A proline in an aspartate-rich loop sits at the centre of this site, with a leucine beside it and helices on either side. It belongs to a cyclase from Cryobacterium, and the sequence shown may be just one domain of that protein.

The target: MFTLHIEHTVTDYDAWKRMFDADPLDRKGSGVSGYRVMRPTGDTAAVMVELDFGSREAGERMSVALAELWKGPAAEMTINPRATLTETVESGTP

The starting design, an 85-residue minibinder that meets the site with two helices: MKKKKRKKASKITMKAGFRRLGKLAKEIEKHSKDKEKVRENLEKMEIIFSWVDYLFDLFPEFEKEYERAKRLIKKFRKLLKKLEN

Modelled complex:
């Protein structure tokens, strides 16, 4: 499983969440199999998103497309956006 | 970044935007009497359209999709007004 880990600071969480929920990159049609929206427990301005993919190539395409969104209208909503594509090497339950 | 690579990346983003606009339009049509669903999906369409509009000058080959999306949003704004009255 491949996961695109995304983090940035948002200027207005509710505005960012409306944009996220609009789904401008068509997550399902782009190969996202699941996602998580997370916030650090001590930092109300930071947002972390993880997008899961069945292939490295789908994760890479999303990373490229997301970088274009951050240069456009999303630039006003996000500060210091970063994306890292990862491969799950182990998961489980204690 | 080379102009060619950025244009390819922006085209991927543009195509995804139009796919999403189409899906949202279908949802509005399916639930056209549900004021809250029309309002929510129309707001999403307007957000996505603002991003597509930002990229449109780079991709005039999408003129048909762009004009169709613009007409649909105008139509759905009228629909929502009617439902709210």
């Amino acid at each position: 499983m491949f996961t695109l880990h995304i983090e940035h600071t948002v200027t207005d969480y509710d505005a960012w969440k409306r944009m996220f929920d609009a789904d401008p990159l068509d997550r399902k049609g782009s190969g996202v199999s699941g996602y998580r929206v997370m916030r650090p427990t001590g930092d109300t301005a930071a947002v972390m998103v993880e997008l899961d993919f069945g292939s490295r190539e789908a994760g890479e395409r999303m990373s490229v497309a997301l970088a274009e969104l951050w240069k456009g209208p999303a630039a006003e909503m996000t500060i210091n956006p970063r994306a890292t594509l990862t491969e799950t090497v182990e998961s489980g339950t204690p | 970044m080379k102009k060619k690579k950025r244009k390819k990346a922006s085209k991927i983003t543009m195509k995804a935007g139009f796919r999403r606009l189409g899906k949202l339009a279908k949802e509005i049509e399916k639930h056209s009497k549900d004021k809250e669903k029309v309002r929510e999906n129309l707001e999403k369409m307007e957000i996505i359209f603002s991003w597509v509009d930002y990229l449109f000058d780079l991709f005039p080959e999408f003129e048909k999709e762009y004009e169709r999306a613009k007409r649909l949003i105008k139509k759905f704004r009228k629909l929502l007004k009617k439902l709210e009255n």

Nothing here is measured in a lab: structures and outcomes alike are computed predictions. Each trial mutates the template, meaning the best design so far, and is compared with it.

What do S10->Q and K44->A do to the starting design? The binder's S10 hydrogen-bonds to target E68, and its K44 rests on target A22. Predicted binding is about the same, so the template stays. Q10 keeps the hydrogen bond and also packs against E68, while A44 still reaches A22, suggesting that this contact does not need a long lysine.

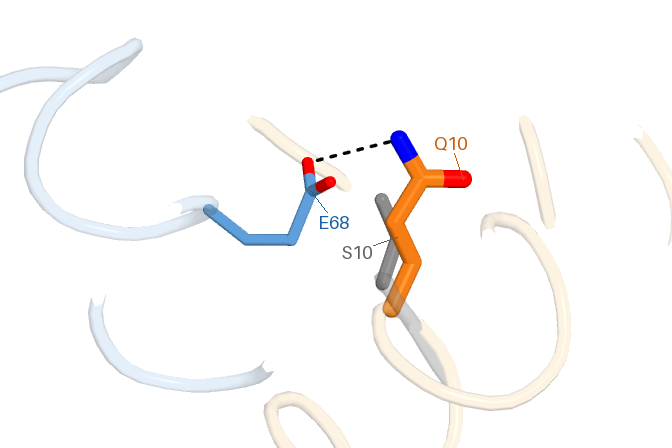
S10->Q beside target E68, with the old side chain gray, the new one orange and target residues blue. These views use one predicted model apiece and draw its polar contacts as dashes; the description keeps to bonds found in a majority of the models.

How does the binder respond to R20->Y and K23->H? R20 hydrogen-bonds to the target backbone at A22 and D23 and forms a salt bridge with D23, while K23 pairs with target D26. The variant is a far poorer predicted binder and cannot be placed reliably. Taking positive charge away from an acidic loop is a plausible cause, though the mutations cannot be separated.

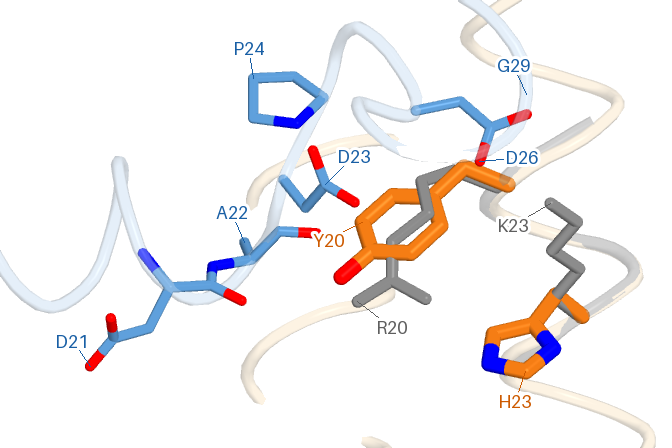
R20->Y and K23->H laid onto the template's pose, near target A22, D23 and D26.

What about R19->Y with I48->R? The binder's R19 makes a salt bridge with target D26 and a hydrogen bond to S30, and its I48 covers target A22 and P24, the central proline. This pair gives a much poorer predicted binder, with no dependable pose to inspect. It probably suffers from losing a charge pair, pushing a long charged side chain onto a nonpolar patch, or both.

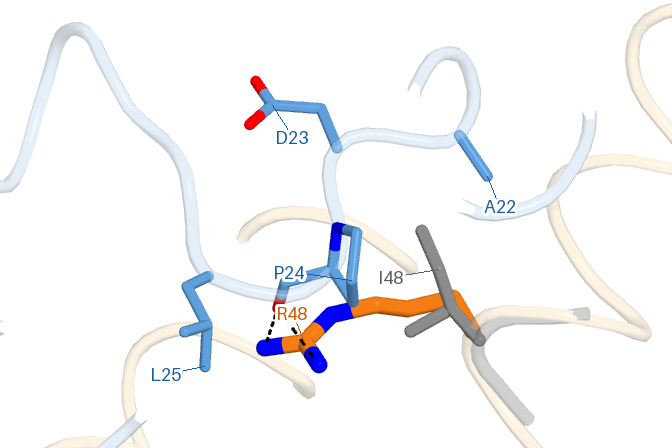
I48->R with target A22, D23, P24 and L25.

Where do R20->N and W51->M lead? R20 holds the target's acidic loop, and W51 lies among target M19, P24, L69 and P73. The result is a far poorer predicted binder. N20 keeps a backbone hydrogen bond to target D23 but no salt bridge, M51 trades target M19 for L25, and binder S10 and T13 lose their hydrogen bonds. Since methionine still occupies the nonpolar patch, the missing arginine may matter more.

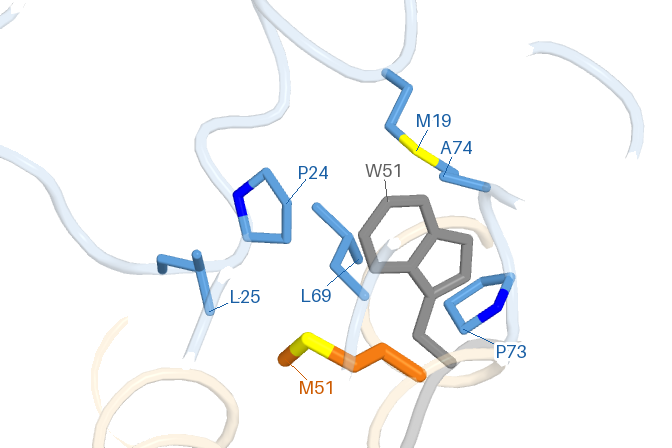
W51->M among target M19, P24, L25, L69 and P73.

What follows from S10->L and T13->R? S10 bonds to target E68, while T13 touches target L25 and L69 and hydrogen-bonds to the backbone of A65. Predicted binding is much poorer. L10 meets target V64 and E68, and R13 reaches target L25, A65 and S30, but binder R19 loses its own bond to S30. A charge beside the target's leucine may be unwelcome.

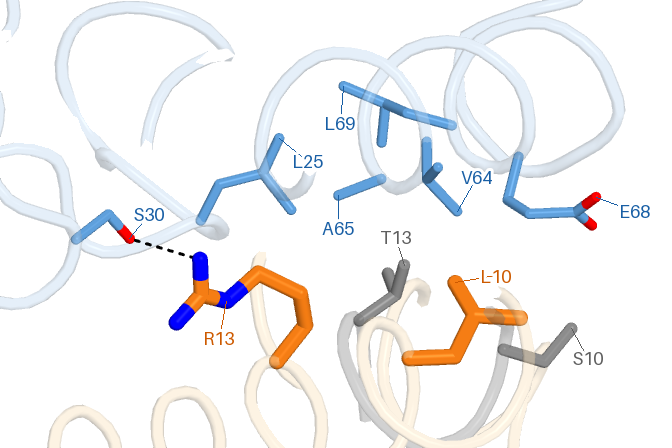
T13->R and S10->L near target L25, S30, V64, A65 and E68.

How do two tyrosines, T13->Y and I48->Y, fare? T13 sits by target L25, A65 and L69, and I48 by target A22 and P24. They make a far poorer predicted binder. No trustworthy pose emerges, so contacts cannot say which is responsible. One possibility is that a ring at binder position 48 is too bulky so close to the loop.

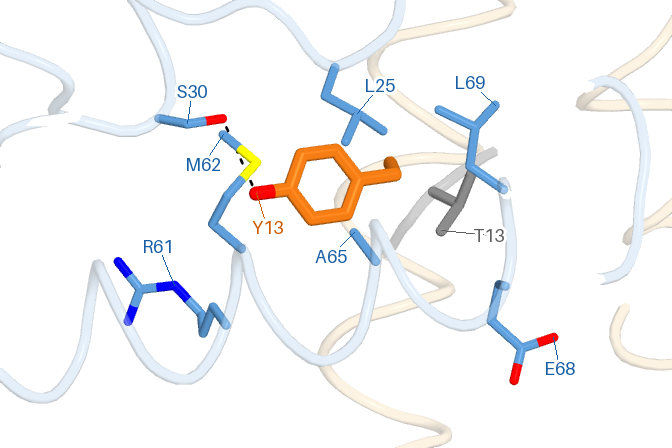
T13->Y with target L25, S30, R61, M62 and A65.

What happens with I47->E and W51->D? I47 lies against target R18, M19 and A22, and W51 against the neighbouring patch around P24 and L69. This is a much poorer predicted binder, with no convincing placement on the target. Carboxylates are costly to strip of water, which likely makes them a bad match for this largely nonpolar surface.

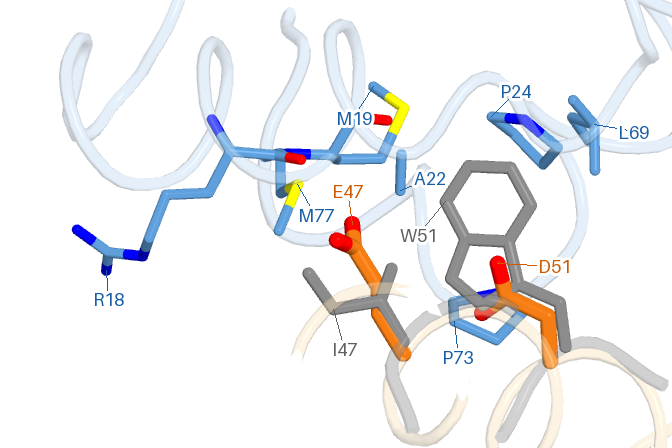
W51->D and I47->E laid onto the template's pose, near target R18, M19, P24 and L69.

What comes of A9->V and W51->I? A9 touches target E68, and W51 spans target M19, P24, L69 and P73. The variant is a better predicted binder and becomes the template. V9 adds target V64, and I51 keeps the tryptophan's partners, although binder T13 loses target L69 and its bond to A65. The extra nonpolar packing at position 9 may explain the gain, but neither mutation is tested alone.

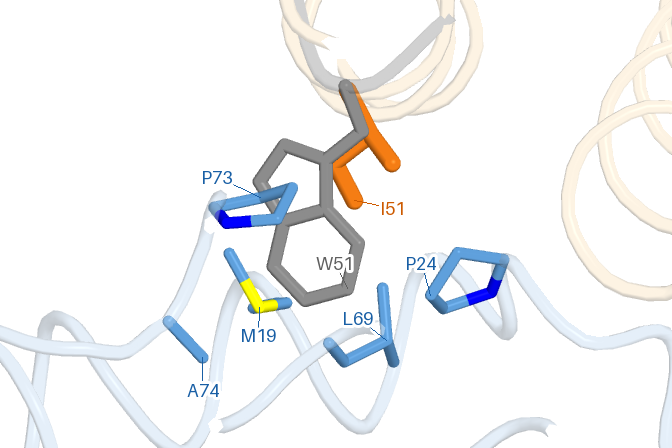
W51->I among target M19, P24, L69 and P73.

How does this template take S10->R and R20->P? S10 hydrogen-bonds to target E68, and R20 engages the target loop around D23. A far poorer predicted binder results, and its position on the target is uncertain. Proline cannot supply arginine's hydrogen bonds and tends to disrupt a helix, which seems sufficient explanation, though R10 may contribute.

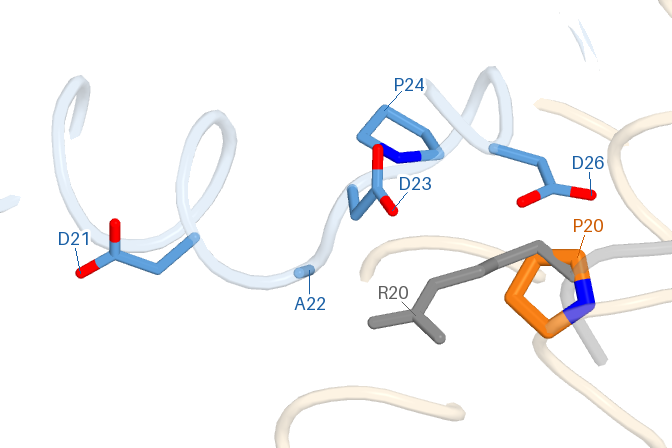
R20->P beside target D21, A22, D23, P24 and D26.

What if S10->L is paired with I48->A? S10 bonds to target E68, and I48 leans on target A22 and P24. Together they make a better predicted binder, and both are carried forward. L10 packs against E68, A48 keeps P24, and binder V9 reaches target R61, although binder R20 loses its salt bridge. Leucine may suit the carbon stem of the glutamate, and alanine may let the helix settle more comfortably against the loop.

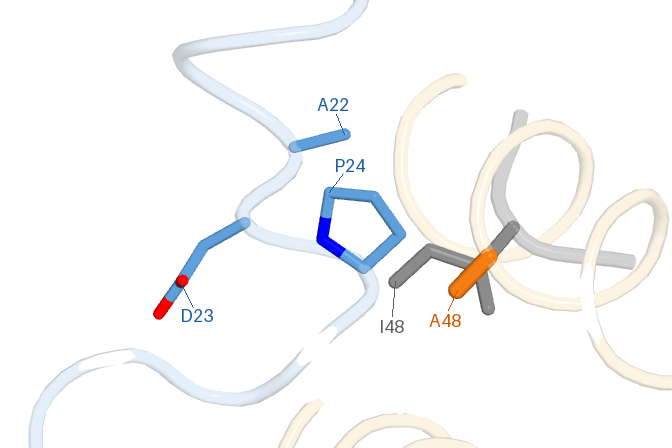
I48->A facing target A22, D23 and P24.

What is the effect of A16->I and R20->A? A16 only grazes the target loop, whereas R20 hydrogen-bonds to the target backbone at A22 and D23. Predicted binding is far poorer. I16 gains target L25, but A20 makes no lasting contact. Every replacement of R20 has come with a large drop, which points to the arginine, though always alongside a second mutation.

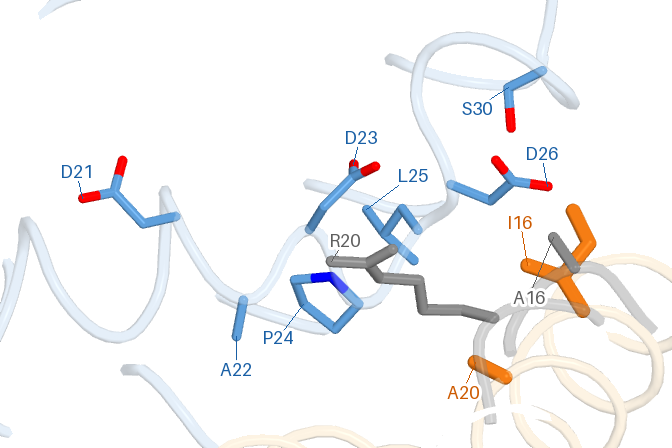
R20->A and A16->I near target A22, D23, L25 and D26.

How about I12->E with I47->V? I12 touches target R61, and I47 touches target R18, M19 and A22. This one is a poorer predicted binder. E12 finds no stable partner despite the nearby arginine, and V47 exchanges R18 for target P24. Lost packing at either position could account for the decline.

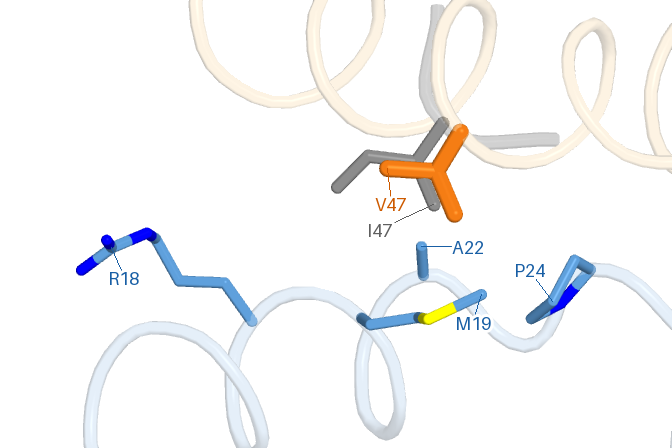
I47->V with target R18, M19, A22 and P24.

What do K23->E and A48->V bring? K23 forms a salt bridge with target D26, and A48 sits on target P24. The variant is a comparable predicted binder, and the template is kept. E23 puts like charges together, but V48 adds target A22 and binder R20 regains its salt bridge with target D23. These effects may cancel, or the lysine's charge pair may simply be worth little.

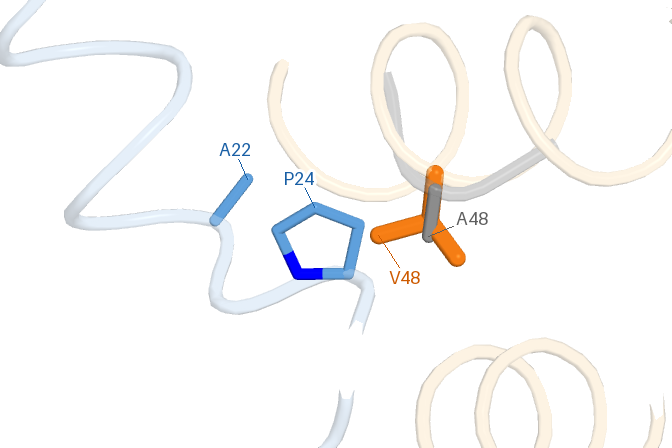
A48->V beside target A22 and P24.

Where do L10->S and K44->R leave the design? L10 lies along target E68, and K44 against target A22. They leave it a much poorer predicted binder. S10 hydrogen-bonds to E68 again and R44 adds target D21, but binder Y54 loses its hold on E68 and binder V9 leaves target R61. This suggests that packing at position 10 is worth more than serine's bond, although R44 could share the blame.

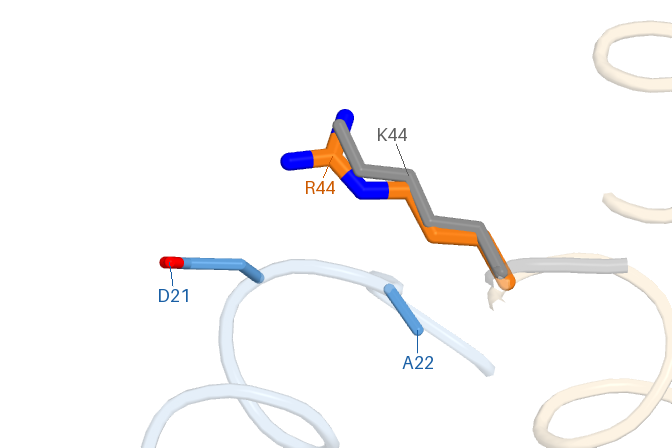
K44->R next to target D21 and A22.

What happens when I47->Q joins Y54->N? I47 covers target R18, M19 and A22, while Y54 hydrogen-bonds to target E68 and lies over G72 and P73. The pair yields a far poorer predicted binder. Q47 loses R18, and N54 retains only P73. Polar amides probably cover these surfaces less well than a branched hydrocarbon and an aromatic ring.

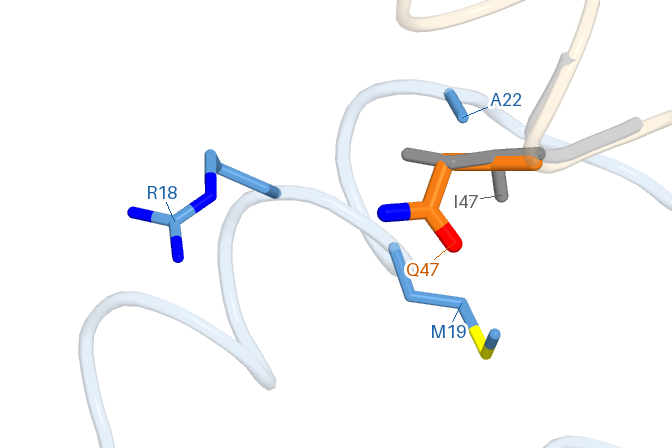
I47->Q with target R18, M19 and A22.

How do T13->Y and I51->W work out? In the template, T13 touches only target A65, and I51 touches target P24, L69 and P73. This is a better predicted binder and takes over as the template. Y13 spreads across target L25, S30, R61, M62 and A65, while W51 adds target L25 and E68. The rings plausibly fill the space between loop and helix. The earlier drop with T13->Y thus seems to reflect I48->Y or the different template.

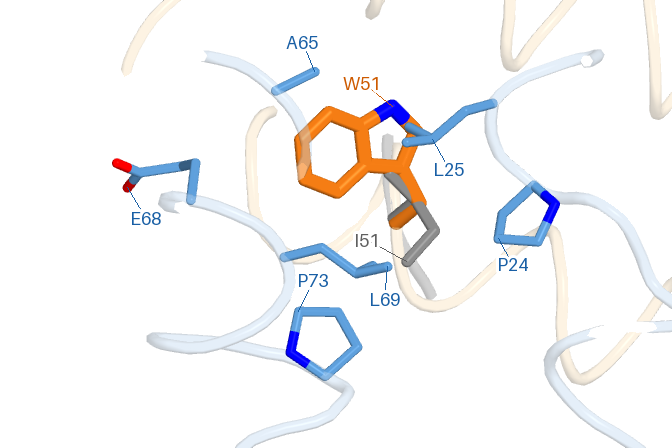
I51->W among target P24, L25, E68, L69 and P73.

What changes with I47->L and S50->T? I47 contacts target R18, M19 and A22, and S50 contacts target P73. Predicted binding holds about level, and neither mutation is kept. Both new side chains retain the same partners, as might be expected from their similar chemistry.

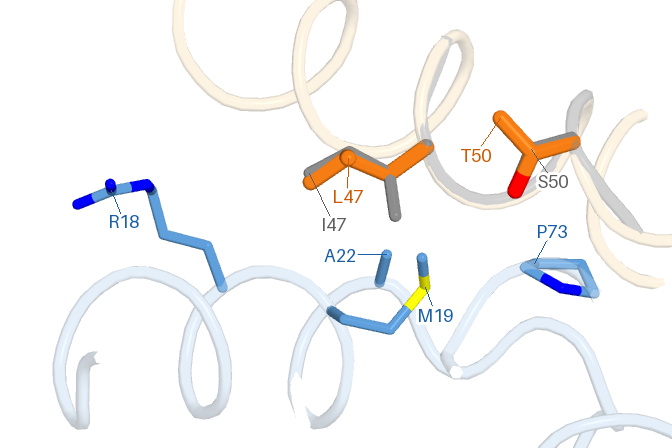
I47->L and S50->T near target R18, M19, A22 and P73.

What results from K23->S and W51->F? K23 pairs with target D26, and W51 touches target P24, L25, E68, L69 and P73. The variant is neither a clearly better nor a poorer predicted binder, so the template stands. S23 has no steady partner, F51 keeps only P24 and L25, and binder Y54 lets go of E68. The contacts do not explain why these losses cost so little.

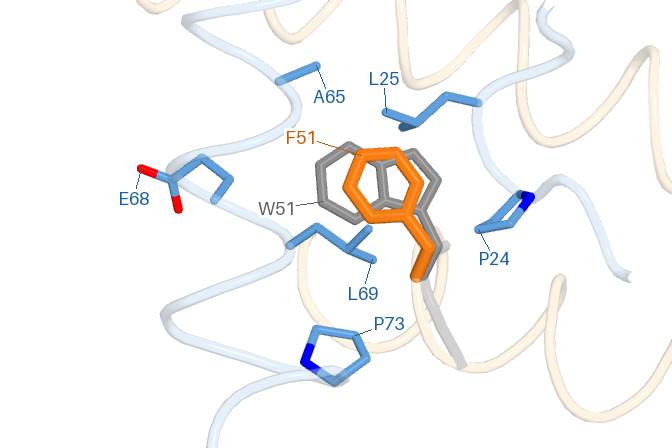
W51->F with target P24, L25, E68, L69 and P73.

The best design overall carries A9->V, S10->L, T13->Y and I48->A, with tryptophan back at position 51. It is a far better predicted binder than the start, and its interface is modelled with confidence.

Its sequence: MKKKKRKKVLKIYMKAGFRRLGKLAKEIEKHSKDKEKVRENLEKMEIAFSWVDYLFDLFPEFEKEYERAKRLIKKFRKLLKKLEN

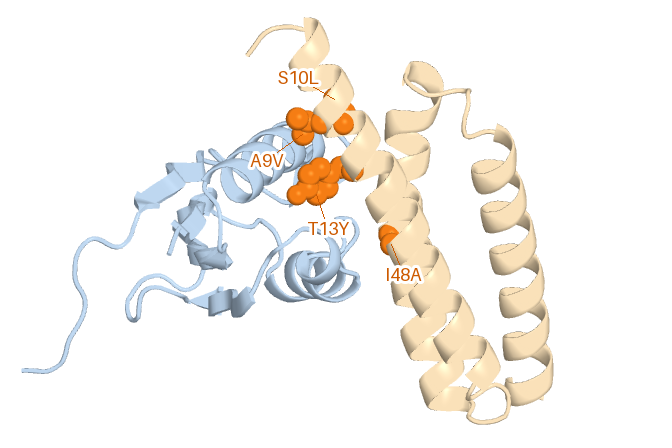
The whole final complex, with the target pale blue, the binder pale orange and side chains that differ from the start as orange spheres.

What, then, does this target want from a binder? With the caution that mutations come in pairs, the predictions favor a nonpolar centre edged by positive charge. On the binder's first helix, that means valine at 9 and leucine at 10 against the target helix bearing V64 and E68, and tyrosine at 13 reaching from that helix to target L25. Binder R20 appears important for hydrogen bonds to the target backbone around A22, with binder R19 pairing with target D26, while position 23 is forgiving.

On the second helix, the predictions favor isoleucine or leucine at 47, a small residue such as alanine or valine at 48 against target P24, a sizeable hydrophobic side chain at 51, and tyrosine at 54 over target G72 and P73. They argue against replacing R20, putting charge at 13, 47, 48 or 51, crowding position 48 with a ring, and trading the packing at 10, 47 or 54 for serine or a polar amide in the ways tried here: serine at 10, glutamine at 47 and asparagine at 54.